Side-chain changes in a minibinder for an apple TFIIB cyclin-like protein

The target was the transcription factor TFIIB cyclin-like domain-containing protein of Malus domestica.

Target sequence: MVKVLKEELELGSKATDAGDLWRRYCSNLGMNSIQDRRAVEETLKNLVKLDIRRSPTSVVAAVLYMIVKLASNGKTVEDVQQETGAAVGTIKSTYKEIYLYSSTIIPNWYCKYLEDLKKLNSH

Starting binder sequence: SRSLERIQEMAAKLLLFPPEEIRGPDARRAHRAKQRARRAVRRGASLDEIKRALRELLDAMERFFERTVKSEDNKRYVREQLRILRRELRRA

Binding was never measured, and every structure and outcome described here is a computational prediction.

The first step, L14I, ranked far lower than the starting design. Leu14, in the binder's first helix, had only grazed the target's Ser103, yet with isoleucine there the complex could not be placed with confidence. So faint a contact does not explain the result, although a side chain branched close to the backbone may have suited the helix less well.

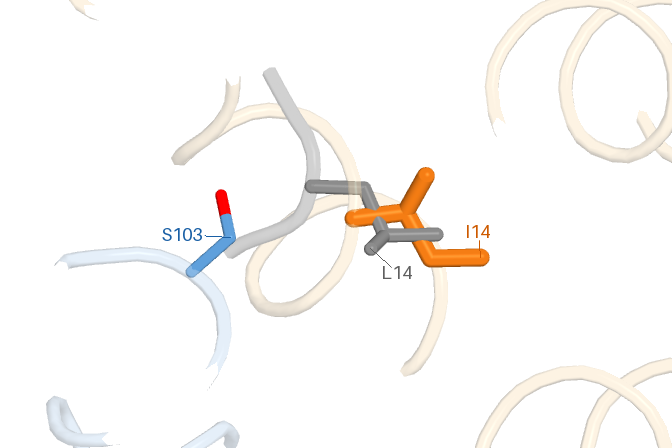
L14I near target Ser103, with the variant laid onto the earlier pose, the old side chain in gray, the new one in orange and target residues in blue. Dashes in these pictures mark polar contacts in a single prediction; some don't hold up in repeat predictions, and the text doesn't count them.

Y77K was predicted to weaken binding greatly. Tyr77, in the binder's fourth helix, had rested on the target's Lys49, Leu50 and Thr104 and formed a hydrogen bond to the backbone of Thr104. The lysine variant gave no reliable arrangement. A slender, charged chain was probably a poor substitute for the broad face of a ring.

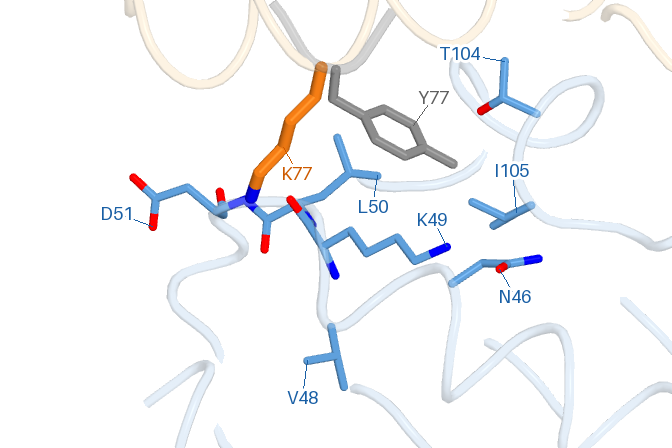
Y77K overlaid on the earlier pose, near target Lys49, Leu50 and Thr104.

With K13Y/L16Y, predicted affinity was much lower. In the first helix, Lys13 had hydrogen-bonded to the target's Ser103 and Asn108, while Leu16 had lain against Ser102, Ile106 and Cys111. No dependable pose remained. Two bulky rings may have crowded this stretch of the target, but their effects could not be separated.

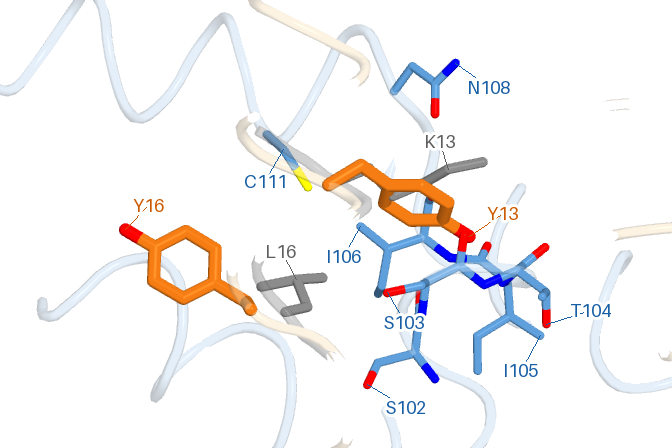
K13Y/L16Y overlaid on the earlier pose, with target Ser102, Ser103, Ile106, Asn108 and Cys111.

D73K/Y77F ranked far higher and became the incumbent, the design on which further changes were made. In the fourth helix, Asp73 had lacked any lasting contact, whereas Lys73 lay against the target's Lys49 and Leu50. Phe77 gave up the tyrosine's hydrogen bond but kept its packing and also reached the target's Asn46 and Ile105. Elsewhere, binder Asn74 gained a hydrogen bond to target Tyr101, and binder Glu9 met target Trp109. Broader nonpolar packing plausibly helped, though neither change could be credited alone.

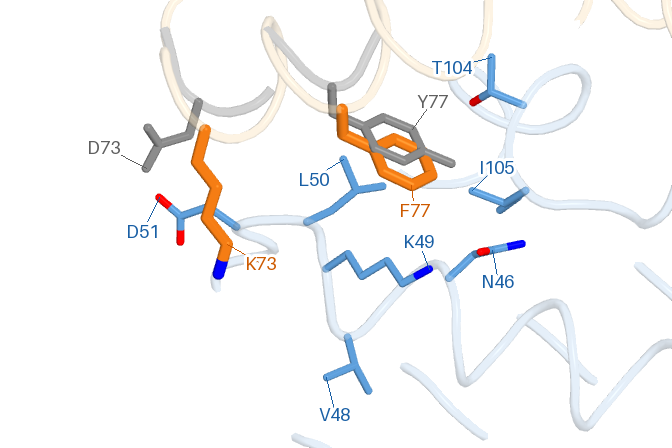
D73K/Y77F beside target Asn46, Lys49, Leu50, Thr104 and Ile105.

The next step, E9N/E88Q, gave a much poorer predicted binder than this incumbent. In the first helix, Asn9 still touched the target's Lys112 but no longer Trp109, and in the fourth, Gln88 lost the glutamate's faint contact with target Asn108. The hydrogen bond from the backbone of binder Lys13 to target Ser103 also disappeared. Both changes removed a negative charge, and which mattered was unclear.

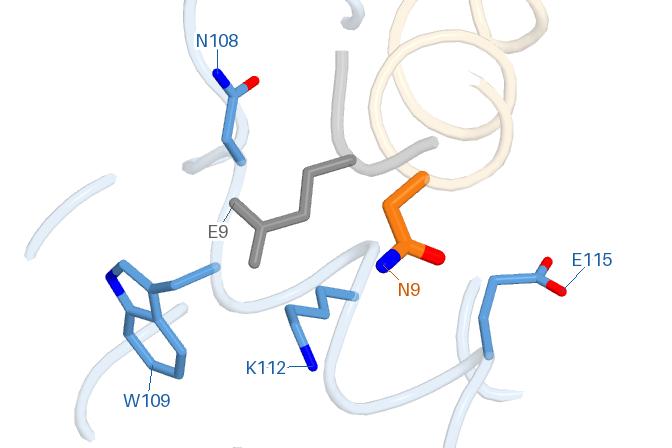
E9N near target Asn108, Trp109 and Lys112.

E9D/F17L was expected to reduce affinity sharply. Binder Glu9 had packed against the target's Trp109 and Lys112, and Phe17, in the loop after the first helix, had brushed the target's Leu100 and Ser103. The variant's position on the target was uncertain. Aspartate kept the charge with less reach, and leucine removed a ring that may have supported the loop, so either could have contributed.

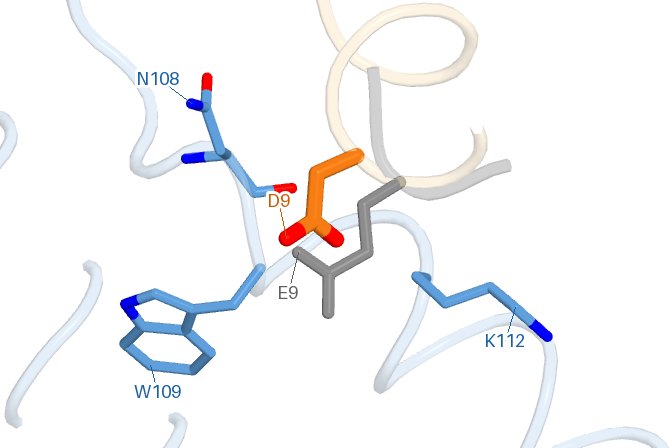
E9D overlaid on the earlier pose, with target Asn108, Trp109 and Lys112.

Q8D/M61S ranked well below the incumbent. Gln8, in the first helix, had leaned on the target's Lys112, and Met61, in the third, had just reached Ser103. Neither shorter replacement kept a steady contact, so the aspartate found no lasting partner in the nearby lysine. Binder Lys13 also lost its backbone hydrogen bond to target Ser103, and binder Phe77 drew away from target Asn46.

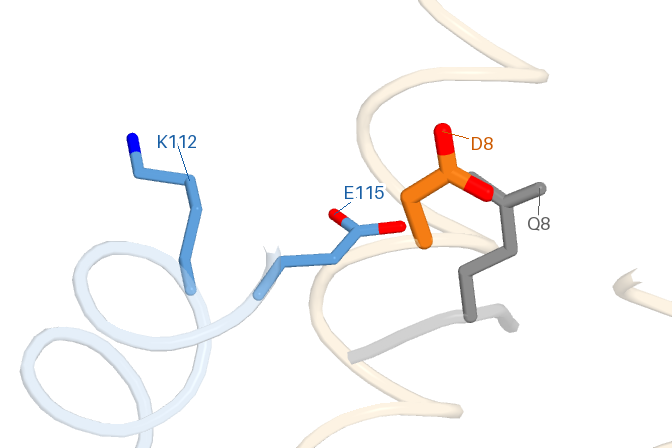
Q8D near target Lys112 and Glu115.

Predicted affinity was far lower for F77I. Where the binder's phenylalanine had spanned the target's Asn46, Lys49, Leu50, Thr104 and Ile105, isoleucine reached only Leu50. New contacts elsewhere, including a salt bridge from binder Glu21 to target Lys69, did not compensate. Hydrophobicity alone seemed insufficient at a site that suited the reach of a flat ring.

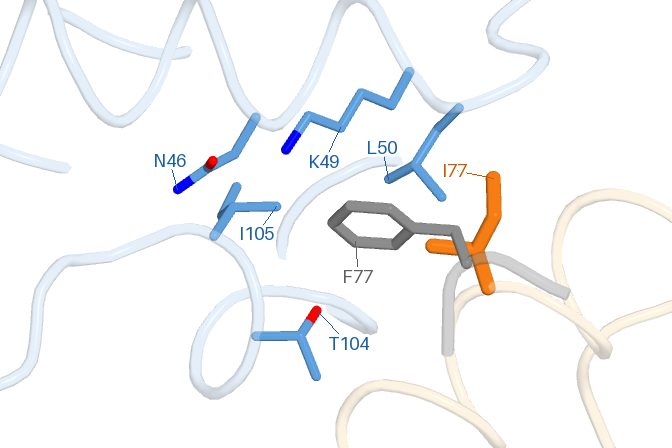
F77I against target Asn46, Lys49, Leu50, Thr104 and Ile105.

F77W ranked lower than the incumbent. Tryptophan covered the same target residues as phenylalanine, and the only contact lost was a distant one, between binder Glu9 and target Trp109. The contacts offered little explanation, but the larger ring may have fitted less comfortably. Its penalty was milder than that of isoleucine, consistent with a preference for an aromatic side chain.

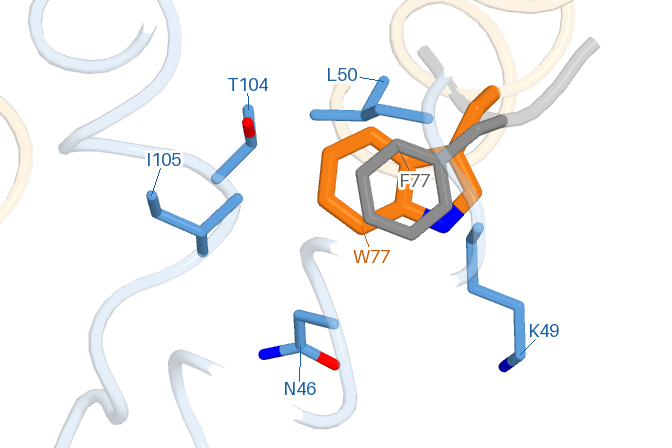
F77W against target Asn46, Lys49, Leu50, Thor104 and Ile105.

L16K/P19K was predicted to weaken binding severely. Binder Leu16 had packed on the target's Ser102 and Cys111, and Pro19, in the following loop, on Tyr99. With lysines at both positions, no trustworthy pose emerged. The pair brought charge to uncharged surfaces and removed the proline's restraint on the loop, and either effect might have been costly.

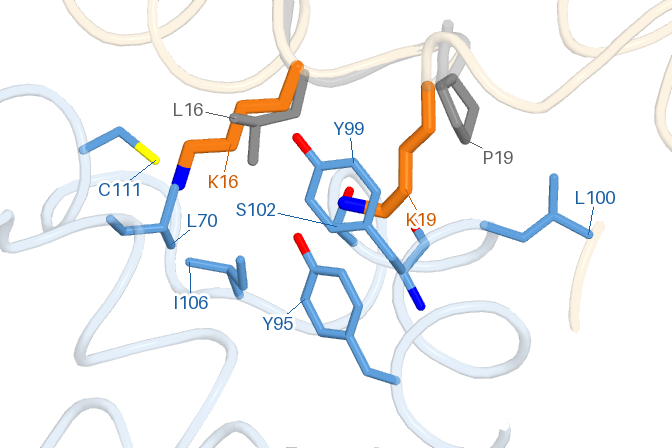
L16K/P19K overlaid on the earlier pose, near target Tyr99, Leu100, Ser102 and Cys111.

M61S on its own made a far poorer predicted binder. The methionine's light touch on the target's Ser103 vanished, as did the hydrogen bonds between binder Lys13 and that serine. Met61 may therefore have supported the binder's own packing and held neighboring contacts in place. This change was enough to give a large loss like that of Q8D/M61S, leaving the effect of Q8D unknown.

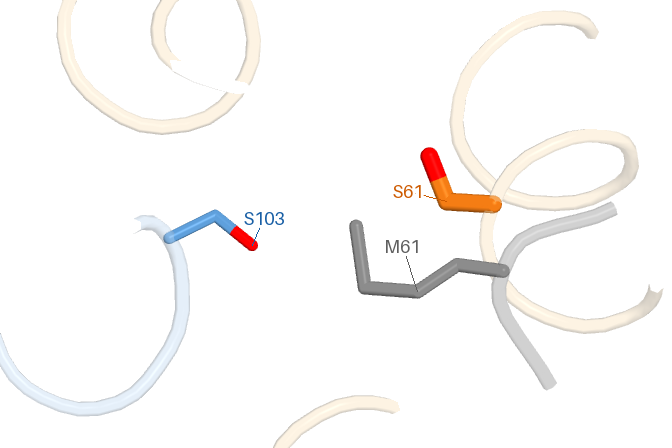
M61S near target Ser103.

Q8I was expected to reduce affinity. Binder Gln8 had rested against the target's Lys112, which isoleucine only skimmed, and the adjacent Glu9 lost touch with target Trp109. A longer, flexible polar side chain probably suited this charged neighbor better than a branched hydrocarbon.

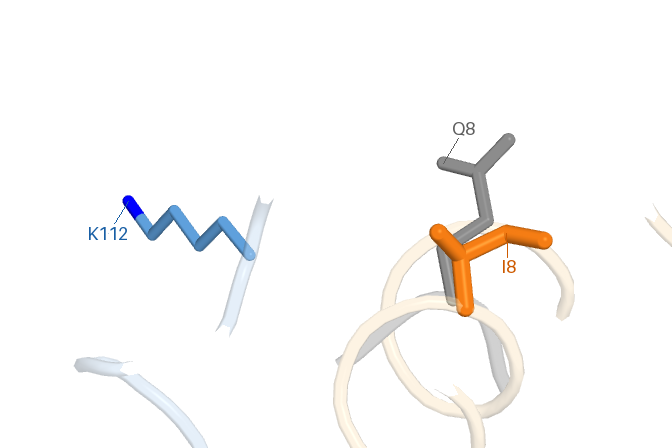
Q8I beside target Lys112, with the old binder laid onto the new pose.

The step F64Q/Q81D ranked far lower. Gln64, in the third helix, still met the target's Leu100, as the phenylalanine had. In the fourth helix, Asp81 replaced the glutamine's packing on target Thr104 with hydrogen bonds to Ser103 and Thr104. However, the binder shifted, and its Lys13 and Leu16 lost contacts with target Ser103 and Ser102, respectively. The new hydrogen bonds apparently did not offset the disturbance, which could not be traced to either change alone.

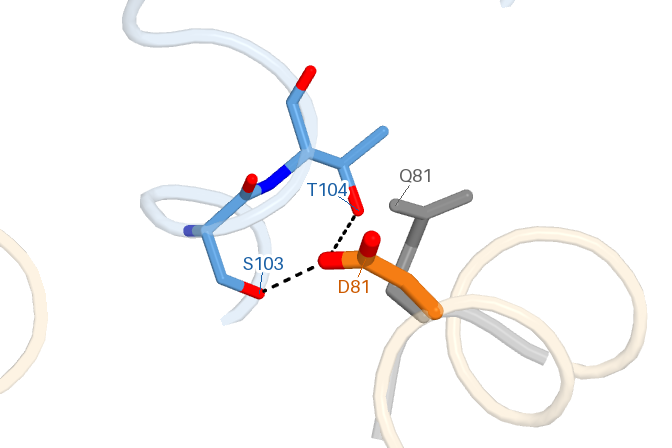
Q81D with target Ser103 and Thr104, the old binder laid onto the new pose.

For F64Y, predicted affinity was lower. The tyrosine made only marginal contact with the target's Leu100, and binder Leu16 and Asn74 lost their packing on target Ser102 and Tyr101, respectively. As with glutamine in the previous step, a polar group may have been unwelcome beside the nonpolar leucine.

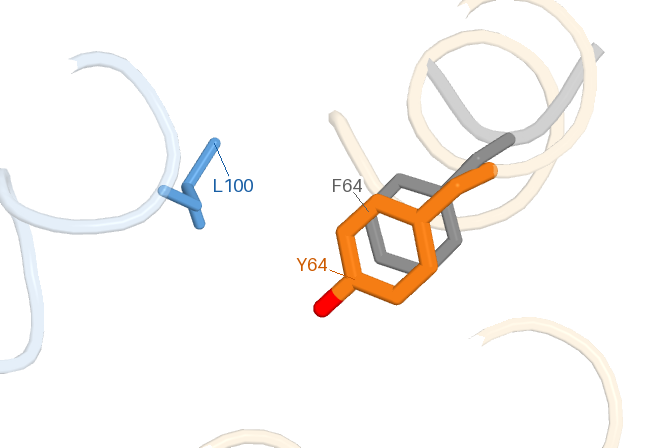
F64Y beside target Leu100.

K13N was predicted to strengthen binding, and the variant became the new incumbent. Binder Asn13 kept the hydrogen bond from its backbone to the target's Ser103, another to the backbone of Ile106, and packing on Ser103 and Asn108. It gave up the lysine's contact with Cys111 and its hydrogen bonds to Asn108 and the Ser103 backbone. The gain thus came without added contacts at this position, perhaps because a short, neutral amide bonded to the target's backbone at less cost than a flexible, charged chain.

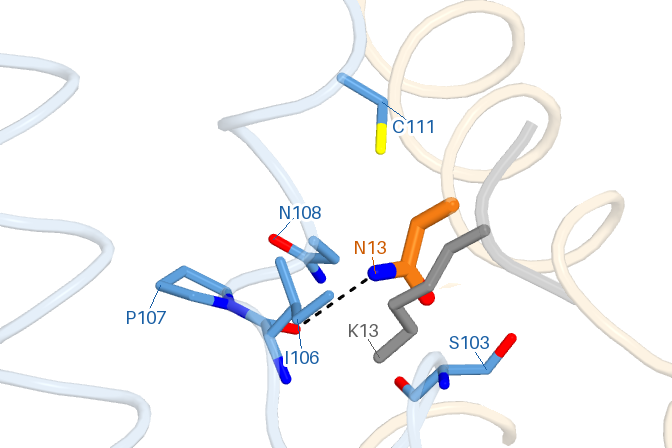
K13N among target Ser103, Ile106, Pro107, Asn108 and Cys111.

Against this incumbent, L16Q was expected to reduce affinity greatly. The binder's glutamine held no steady contact where leucine had packed on the target's Ser102 and Cys111. The pose moved, separating binder Pro19 and Phe64 from target Leu100 and breaking the hydrogen bond from binder Asn74 to target Tyr101. Leucine appeared to be a nonpolar anchor, in keeping with the earlier paired changes to tyrosine and lysine.

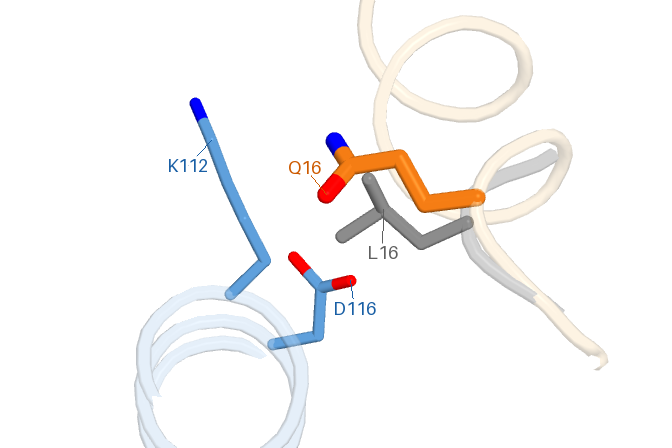
L16Q with target Lys112 and Asp116, the old binder laid onto the new pose.

I22L ranked about level with the incumbent and was not retained. In the loop after the first helix, leucine kept the contact with the target's Leu100 but lost Tyr99. Meanwhile, binder Glu9 gained a salt bridge to target Lys112, and binder Asn13 a hydrogen bond to the backbone of target Ser103. Either aliphatic shape seemed acceptable here.

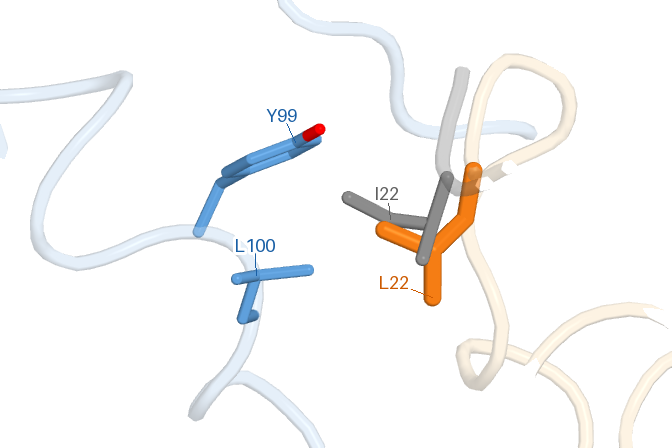
I22L beside target Tyr99 and Leu100.

E9A left predicted affinity essentially unchanged, so the incumbent stood. The binder's alanine still touched the target's Lys112 but not Trp109. Neither the negative charge nor the tryptophan contact appeared essential, which made the loss of that contact a doubtful explanation for earlier setbacks. It also suggested that E88Q and F17L may have contributed to the losses in their pairs, although asparagine and aspartate at position 9 were never tested alone.

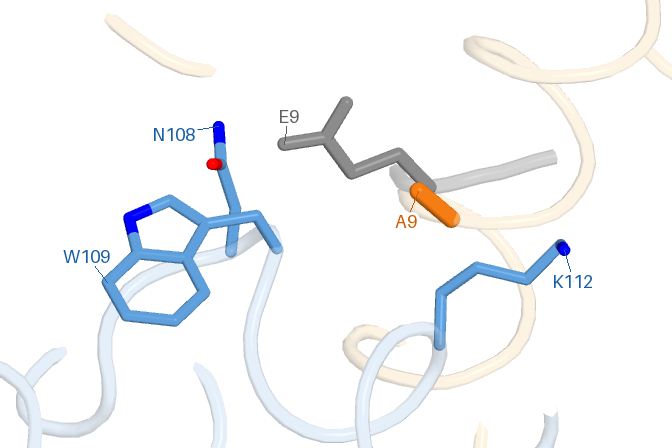
E9A near target Asn108, Trp109 and Lys112.

N13V gave a poorer predicted binder. Valine preserved the binder's backbone hydrogen bond to the target's Ser103 and the packing on Ser103 and Asn108, but its side chain could not bond to the backbone of Ile106. Binder Glu88 also lost a hydrogen bond to target Asn108, and new Ser103 contacts from binder Phe17 and Met61 did not make up the difference. The advantage of asparagine probably lay in its polarity as well as its small size.

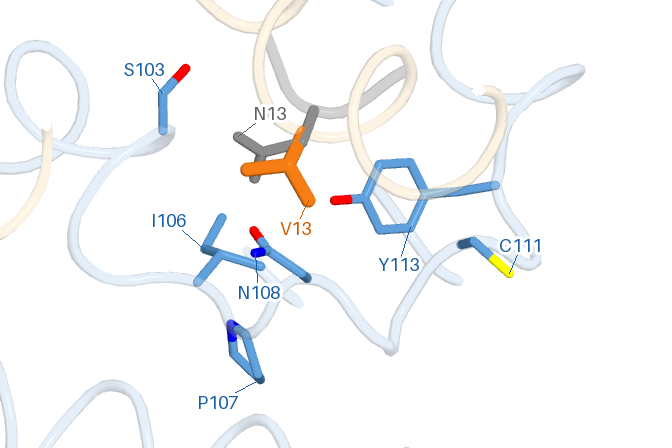
N13V among target Ser103, Ile106, Pro107 and Asn108.

The best design overall carried K13N/D73K/Y77F. It ranked far higher than the start, and its interface was predicted with confidence.

Final binder sequence: SRSLERIQEMAANLLLFPPEEIRGPDARRAHRAKQRARRAVRRGASLDEIKRALRELLDAMERFFERTVKSEKNKRFVREQLRILRRELRRA

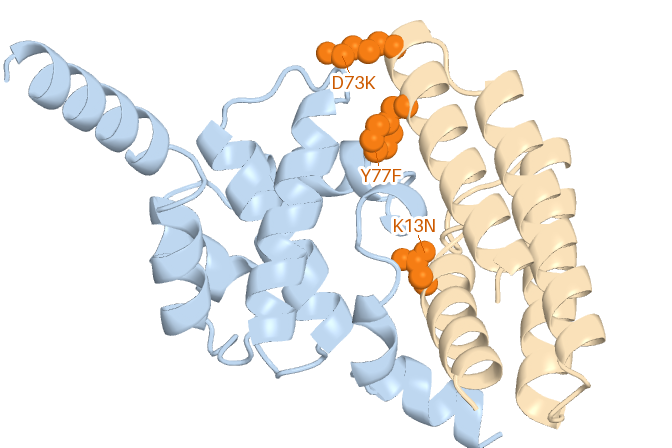
The final complex, with the target in pale blue, the binder in pale orange and the side chains that differ from the start as orange spheres.

The predictions favored an aromatic ring at binder position 77, with phenylalanine the preferred choice, spread across the target's Asn46, Lys49, Leu50, Thr104 and Ile105. Lys73 arrived with it, but its own value was never established, and it was not among the steady contacts of the final model. They also favored a compact hydrogen-bonding residue, asparagine, at position 13 beside the target's Ser103 and Ile106, leucine at 16 against Ser102 and Cys111, and phenylalanine at 64 against Leu100. Around these, binder Pro19, Ile22, Phe65 and Val78 covered the target's patch of Tyr99, Leu100 and Tyr101, while binder Asn74 hydrogen-bonded to target Asp51 and Tyr101.

Binder position 9 tolerated alanine and position 22 leucine, but the predictions favored keeping Gln8, and also Leu14 and Met61 despite their slight contact with the target. The changes to avoid, on this computed evidence, were polar or charged replacements at 16 and 64, a nonaromatic or oversized side chain at 77, and the loss of side-chain hydrogen bonding at 13.